# Minibinder mutations at a Thermaceae universal stress protein interface

The target is a universal stress protein from Thermaceae.

Target sequence: MYQRILIPTDSSEPSEKAVRQGCQLARRLGASVSILYVNEPIALTPLVGSETIPHYEEWVREAKAAGEKALERAAQIAREEGVEAQTQLVEGRPVQKILEAAKGHDLIVMGSHGRGGLDRLLLGSVTTGVLHRSPVPVLVVRAV

Starting binder sequence: HHFTFKNLEIEISNKNIGLRFTDDDLGIEILIRLNWENVKKEIEKEKEKKKKPEEEIEEELEKYKKEILEEMKELGEIIKEIYKENQ

Here is the predicted structure of the unmutated complex.
Amino acid sequence: MYQRILIPTDSSEPSEKAVRQGCQLARRLGASVSILYVNEPIALTPLVGSETIPHYEEWVREAKAAGEKALERAAQIAREEGVEAQTQLVEGRPVQKILEAAKGHDLIVMGSHGRGGLDRLLLGSVTTGVLHRSPVPVLVVRAV
Amino acid sequence: HHFTFKNLEIEISNKNIGLRFTDDDLGIEILIRLNWENVKKEIEKEKEKKKKPEEEIEEELEKYKKEILEEMKELGEIIKEIYKENQ
Repeated sequence: MYQRILIPTDSSEPSEKAVRQGCQLARRLGASVSILYVNEPIALTPLVGSETIPHYEEWVREAKAAGEKALERAAQIAREEGVEAQTQLVEGRPVQKILEAAKGHDLIVMGSHGRGGLDRLLLGSVTTGVLHRSPVPVLVVRAV
Repeated sequence: HHFTFKNLEIEISNKNIGLRFTDDDLGIEILIRLNWENVKKEIEKEKEKKKKPEEEIEEELEKYKKEILEEMKELGEIIKEIYKENQ
């Protein structure tokens, strides 16, 4: 039965709903929760180099700080649901890093979309990519 | 193959297994999906280190499908209980 739940977050409303629902489920299952934030700033710069982007070092620090804030907010949601979640910030491509983390878990809980506010009939690109490639079940929370 | 209850559907096929739970009063939909080819690839990675034959990979996959179906049914009941308490 499901004992290790992975919940990716990007601080968007859909991802925070997924954190809340995943933690409610984890309580009923007696499962542990890991909350993951994937920071992707470096993947956008390999063609240009850092010295041609103004304020690159500040931009990198701000992106990491935003990820840490996202994890703090998700951890607070977990505590509201009575769950002490582990949190982790990693750097890389979201789908790849989520799938790497999934190897230590038996269920992934995600929102229907992340930043960008896509139509409720469409899944976000990260959620879709994880659904297509995950070797463990993926639970998607949608508002209708 | 379909397993349907009031607000809960479970579907299994040669390609995947899925669960769909909806509650119109709460405005929520929960989808759970798993693609069998992804599971098979993971089994193949573990078996390549031991050089096992393809028949054993398929047999292990079929056993896993049965286990996942039972786990999905149990998960569906838990989801129903969670949202039944909110009515």

All structures and effects on binding described here are computational predictions, not measurements.

## Binder strand 4 and helix 2

Round 1 mutates binder glycine 27 to valine in strand 4, where the glycine forms a backbone hydrogen bond with target Val144. Relative to the starting design, the predicted interaction is much weaker. Valine only grazes Val144 and the bond disappears, although helix 2 gains contacts. The strand may need glycine's backbone freedom to pair here.

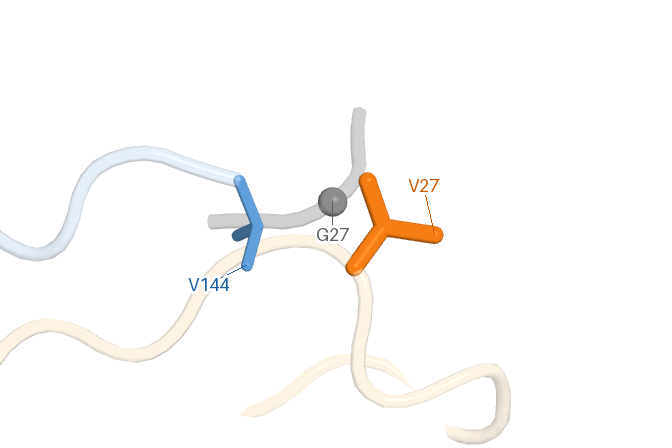
Glycine 27 to valine beside target Val144, with the old side chain gray, the new one orange and target residues blue. Throughout, dashed lines are the polar contacts of just the one model drawn; the text goes by what most predictions agree on, which may be fewer bonds.

Round 2 combines glutamate 29 to valine, leucine 75 to phenylalanine and glutamate 85 to lysine. The glutamates form salt bridges with target Arg142 and Arg28, respectively, and the leucine rests against target Tyr2 and Leu25. Together, the mutations shift predicted binding very unfavorably. No reliable complex emerges. Lost charge pairing or crowding by the ring could be responsible.

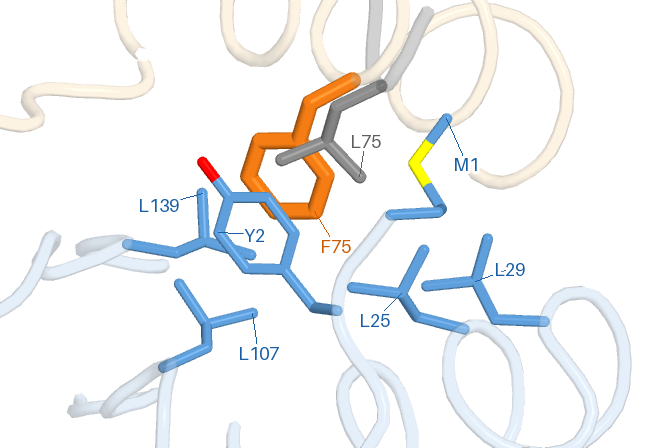
Leucine 75 to phenylalanine among target Tyr2, Leu25, Leu107 and Leu139.

Round 3 changes isoleucine 82 to aspartate in helix 2, where isoleucine packs against target Gln24, Leu25 and Arg28. For predicted binding, this is detrimental. Aspartate forms a salt bridge with Arg28 but loses the other two residues, suggesting that the charge pair cannot replace nonpolar coverage.

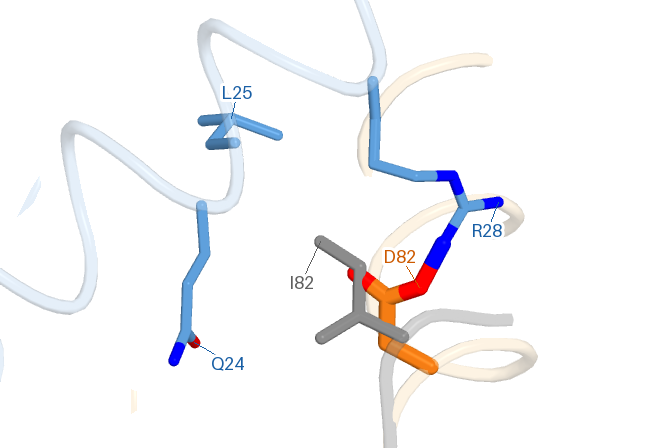
Isoleucine 82 to aspartate near target Gln24, Leu25 and Arg28.

Round 4 changes leucine 75 to serine, at the contact with target Tyr2 and Leu25. Predicted binding gets worse. Serine reaches only Tyr2, and binder Met72 loses target Pro137. A small polar side chain probably leaves this hydrophobic patch underfilled.

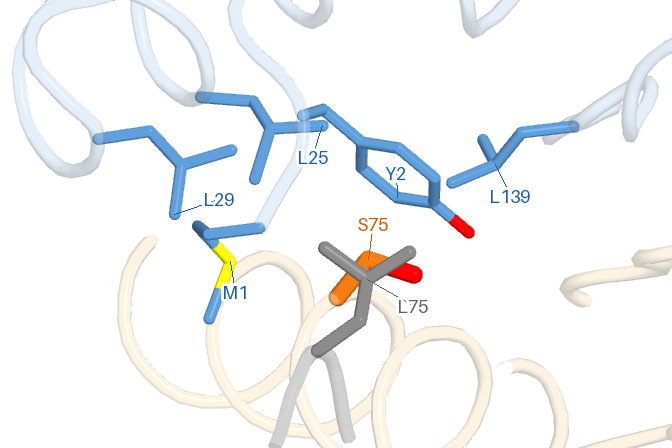
Leucine 75 to serine near target Tyr2, Leu25 and Leu139.

Round 5 changes isoleucine 30 to valine, at a strand position packed against target Leu139. The modelled interaction becomes weaker. Valine still touches Leu139, so the contacts offer no clear explanation, though one carbon fewer may loosen the fit.

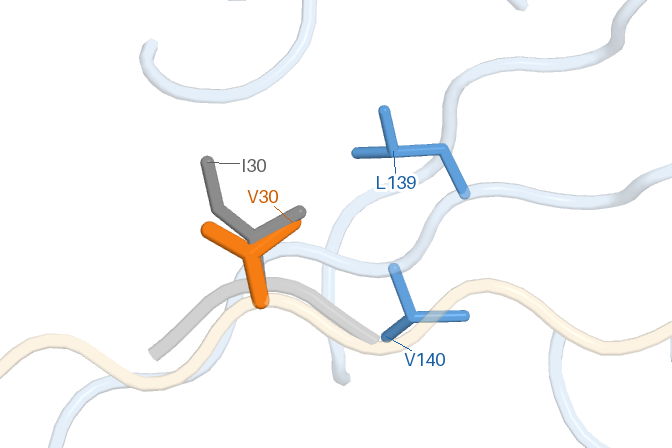
Isoleucine 30 to valine beside target Leu139 and Val140.

## The target segment from Leu131 to Val138

Round 6 changes binder arginine 33 to serine. The arginine lies against target Leu131 and forms a backbone hydrogen bond with Val138. Placed in the starting design, the mutation shifts predicted binding favorably, and this variant becomes the current lead.

Serine keeps the backbone bond and gives up Leu131. Binder Asn35 gains contacts with target His132 and Arg133, Ile30 moves from target Leu139 to Val141, and Leu34 loses some packing. Removing a long, positive side chain near the target's Arg133 may let the strand settle more comfortably.

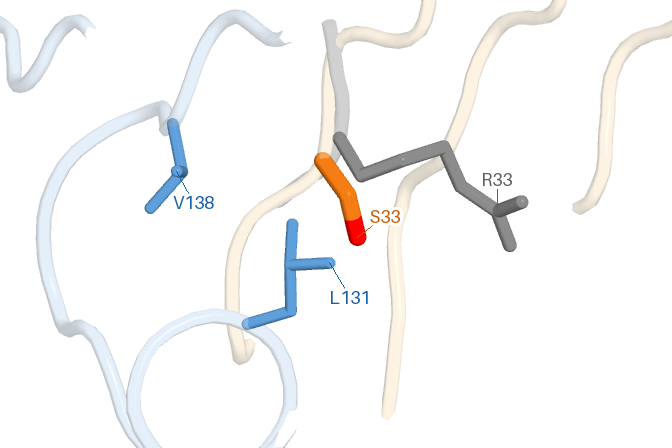
Arginine 33 to serine near target Leu131 and Val138.

Round 7 combines asparagine 35 to serine, valine 39 to alanine and isoleucine 68 to tyrosine. Asn35 touches target Arg133 and hydrogen-bonds to the backbones of His132 and Ser134. Val39, in helix 1, meets target Pro135, while Ile68, in helix 2, has no stable target contact. The set is predicted to be beneficial, and all three mutations enter the current lead.

Ser35 loses only the His132 bond, Ala39 keeps Pro135, and Tyr68 reaches target Pro137. Binder Leu34, Asn38 and Met72 also gain packing on the target's Pro135 to Pro137 stretch. Aromatic rings often pack well against proline, but the gain cannot be assigned to one mutation.

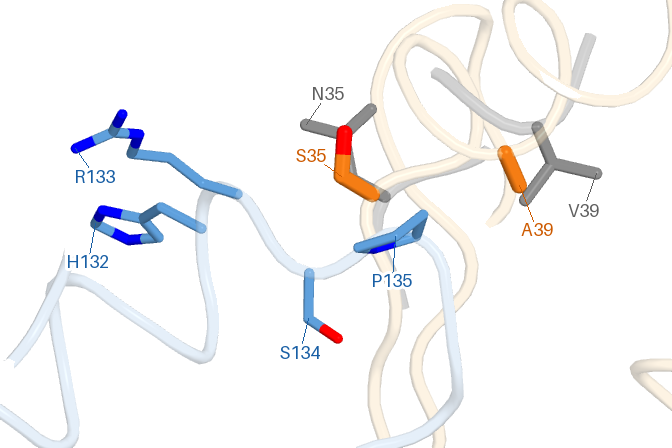
Asparagine 35 to serine and valine 39 to alanine beside target His132, Arg133, Ser134 and Pro135.

## Contacts from the binder helices

Round 8 changes asparagine 86 to glutamine near the end of helix 2, where asparagine hydrogen-bonds to target Gln24. Predicted binding stays about where it was, and the current lead is retained. Glutamine makes the same bond, so either amide appears to fit.

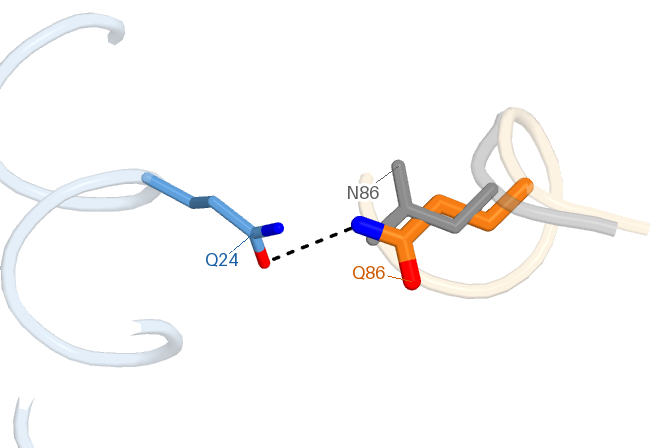
Asparagine 86 to glutamine beside target Gln24.

Round 9 changes tyrosine 83 to histidine. The tyrosine hydrogen-bonds to target Gln21 and packs against it and Val141. Relative to the current lead, the modelled interaction is neither stronger nor weaker, and tyrosine stays. Histidine only brushes those residues, while binder Leu31 gains target Leu131. The tyrosine's hydrogen bond seems dispensable.

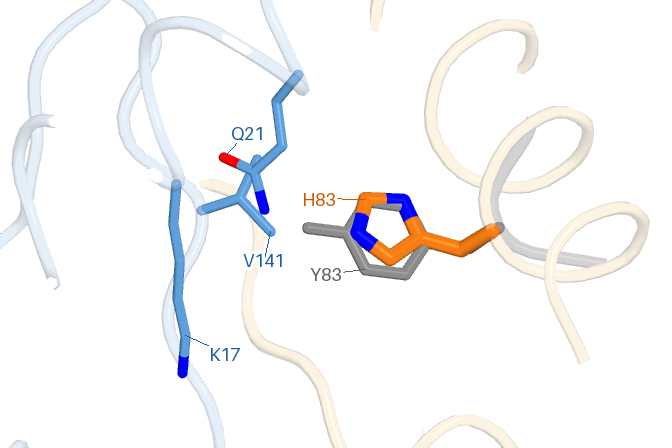
Tyrosine 83 to histidine near target Lys17, Gln21 and Val141.

Round 10 combines asparagine 38 to aspartate, glutamate 59 to alanine and tyrosine 83 to phenylalanine. Asn38 hydrogen-bonds to the backbone of target Arg133 and touches Pro135, Glu59 has no lasting target contact, and Tyr83 meets Gln21 and Val141. Predicted binding shifts unfavorably. Asp38 and Phe83 keep their packing but lose their hydrogen bonds, and binder Ile28 loses target Val141. These losses may add up, but the cause is unresolved.

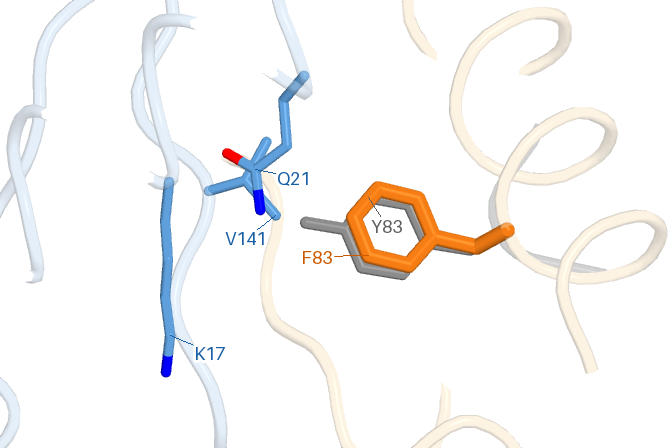
Tyrosine 83 to phenylalanine near target Lys17, Gln21 and Val141.

Round 11 changes glutamate 71 to asparagine in helix 2, where glutamate rests on target Tyr2. For predicted binding, the mutation is neutral and is not kept. Asparagine touches both Met1 and Tyr2, suggesting that this site needs no negative charge.

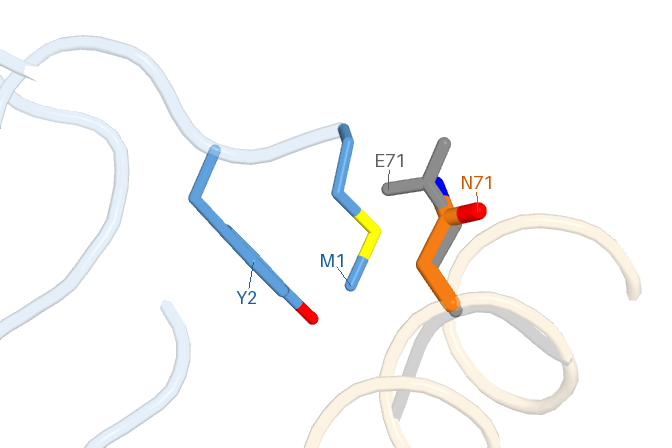
Glutamate 71 to asparagine beside target Met1 and Tyr2.

Round 12 combines asparagine 38 to aspartate, isoleucine 78 to threonine and isoleucine 79 to valine. Asn38 contacts target Arg133 and Pro135, Ile78 skims Met1, Leu25, Arg28 and Leu29, and Ile79 packs against Leu25 and Leu139. Computed binding stays roughly level, so the current lead stands. Asp38 touches Arg133 and Pro135 without the hydrogen bond, Thr78 remains peripheral, and Val79 keeps only Leu139. Aspartate 38 is thus tolerated in this combination and may not explain round 10 alone.

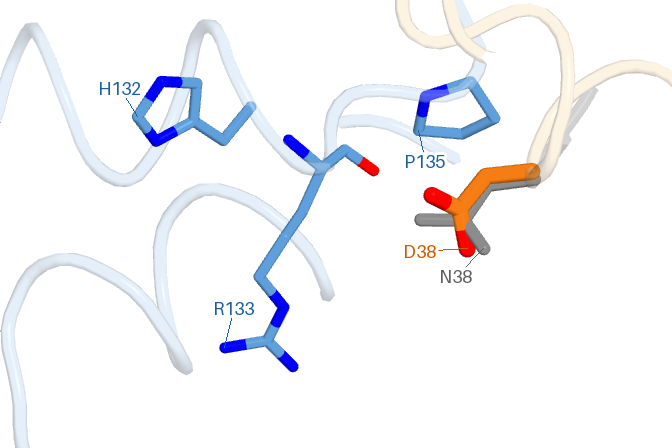
Asparagine 38 to aspartate near target His132, Arg133 and Pro135.

## Packing along the paired strands and at target Tyr2

Round 13 changes binder isoleucine 28 to glutamate, where isoleucine packs against target Val141. The predicted interaction becomes far weaker, with no dependable binding pose. Placing a charge against this nonpolar surface probably costs too much in lost hydration.

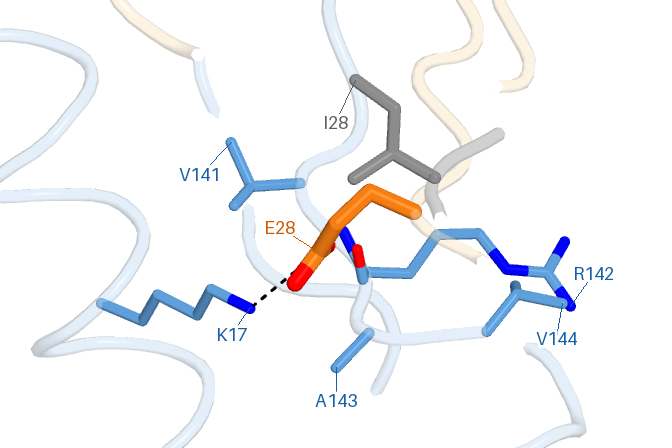
Isoleucine 28 to glutamate near target Val141, Arg142, Ala143 and Val144.

Round 14 combines isoleucine 32 to valine, glutamate 42 to tryptophan and glutamate 71 to tyrosine. Ile32 contacts target Leu139, Glu42 grazes Lys103 and Pro135, and Glu71 meets Tyr2. The set shifts modelled binding sharply for the worse.

Val32 keeps Leu139, Trp42 packs on Pro135, and Tyr71 touches Tyr2 and hydrogen-bonds to the Met1 backbone. However, binder Ile28 and Ile30 lose target Val141, and Glu29 loses packing on Arg142. The new rings or the smaller valine may displace the strand, outweighing the added contacts.

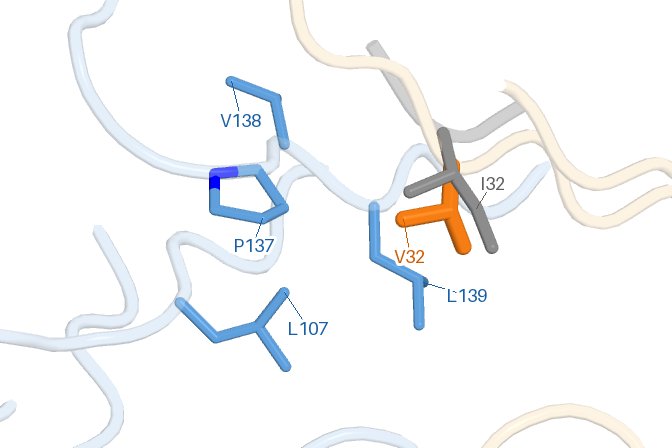
Isoleucine 32 to valine among target Leu107, Pro137, Val138 and Leu139.

Round 15 combines isoleucine 28 to leucine, glutamate 71 to asparagine and asparagine 86 to glutamine. The original residues contact target Val141, Tyr2 and Gln24, respectively. The set is predicted to be neutral and is not carried forward. Asn71 and Gln86 preserve their contacts, while Leu28 lightly touches Val141 through Ala143. Binder Ile79 gains Val141 as Ile30 loses it. Alongside round 13, this suggests that nonpolar character matters more than exact shape at position 28.

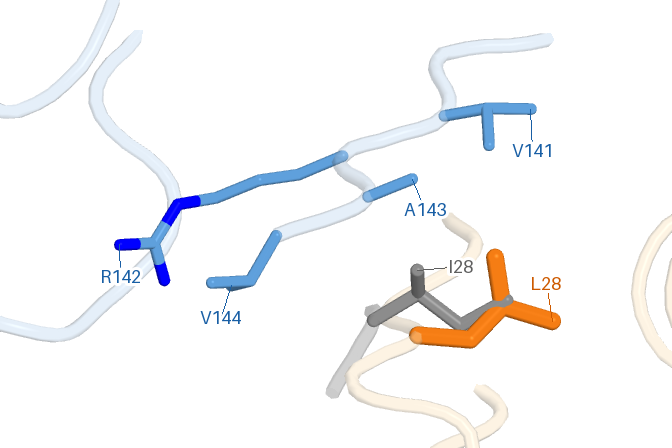
Isoleucine 28 to leucine beside target Val141, Arg142, Ala143 and Val144.

Round 16 combines glutamate 42 to glutamine, glutamate 71 to histidine and leucine 75 to glutamate. Glu42 skims target Lys103 and Pro135, Glu71 touches Tyr2, and Leu75 sits against Tyr2, Leu25 and Leu107. Predicted binding gets much worse, and no convincing complex forms. A buried charge at position 75 is a plausible cause, consistent with round 4, but is not isolated here.

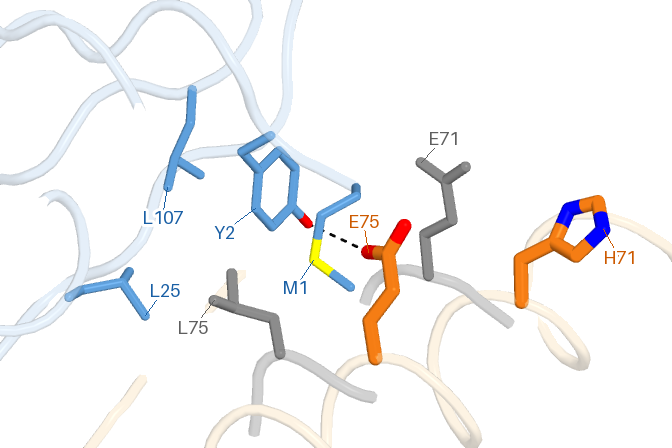
Leucine 75 to glutamate and glutamate 71 to histidine near target Met1, Tyr2, Leu25 and Leu107.

## The resulting interface

The best design comes from round 7 and carries arginine 33 to serine, asparagine 35 to serine, valine 39 to alanine and isoleucine 68 to tyrosine. Its interface is confidently modelled, and its predicted binding is far better than the starting design's.

Final binder sequence: HHFTFKNLEIEISNKNIGLRFTDDDLGIEILISLSWENAKKEIEKEKEKKKKPEEEIEEELEKYKKEYLEEMKELGEIIKEIYKENQ

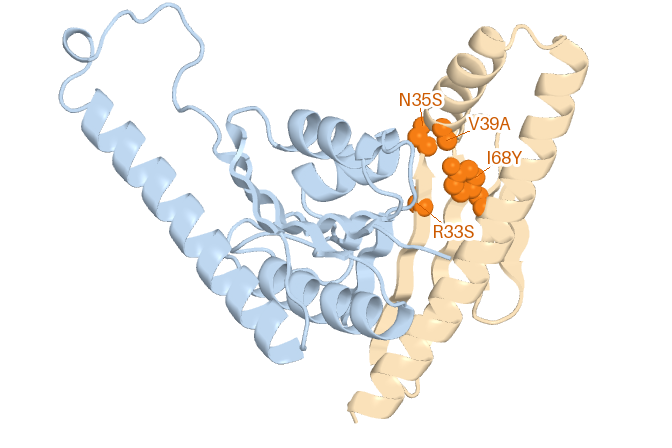
The final complex, with the target pale blue, the binder pale orange and side chains that differ from the start as orange spheres.

The predictions favor a binder strand whose backbone pairs with target Val138, Val140, Arg142 and Val144, with glycine at binder position 27 and serine rather than arginine at 33. Nonpolar side chains at 28, 30 and 32 cover target Val141 and Leu139, with isoleucine preferred to valine at 30. Ser35, Ala39 and Tyr68 are favored as a group along the target's Arg133 to Pro137 segment.

On helix 2, the predictions favor leucine at 75 and isoleucine at 82 over the patch around target Leu25. Binder Glu29 pairs with target Arg142, and Glu81 and Glu85 with Arg28, although none is tested alone. Positions 71, 83 and 86 accept some polar replacements. The changes to avoid are valine at 27, charged or small polar residues at the hydrophobic contacts, and combinations that add peripheral contacts while loosening the strand.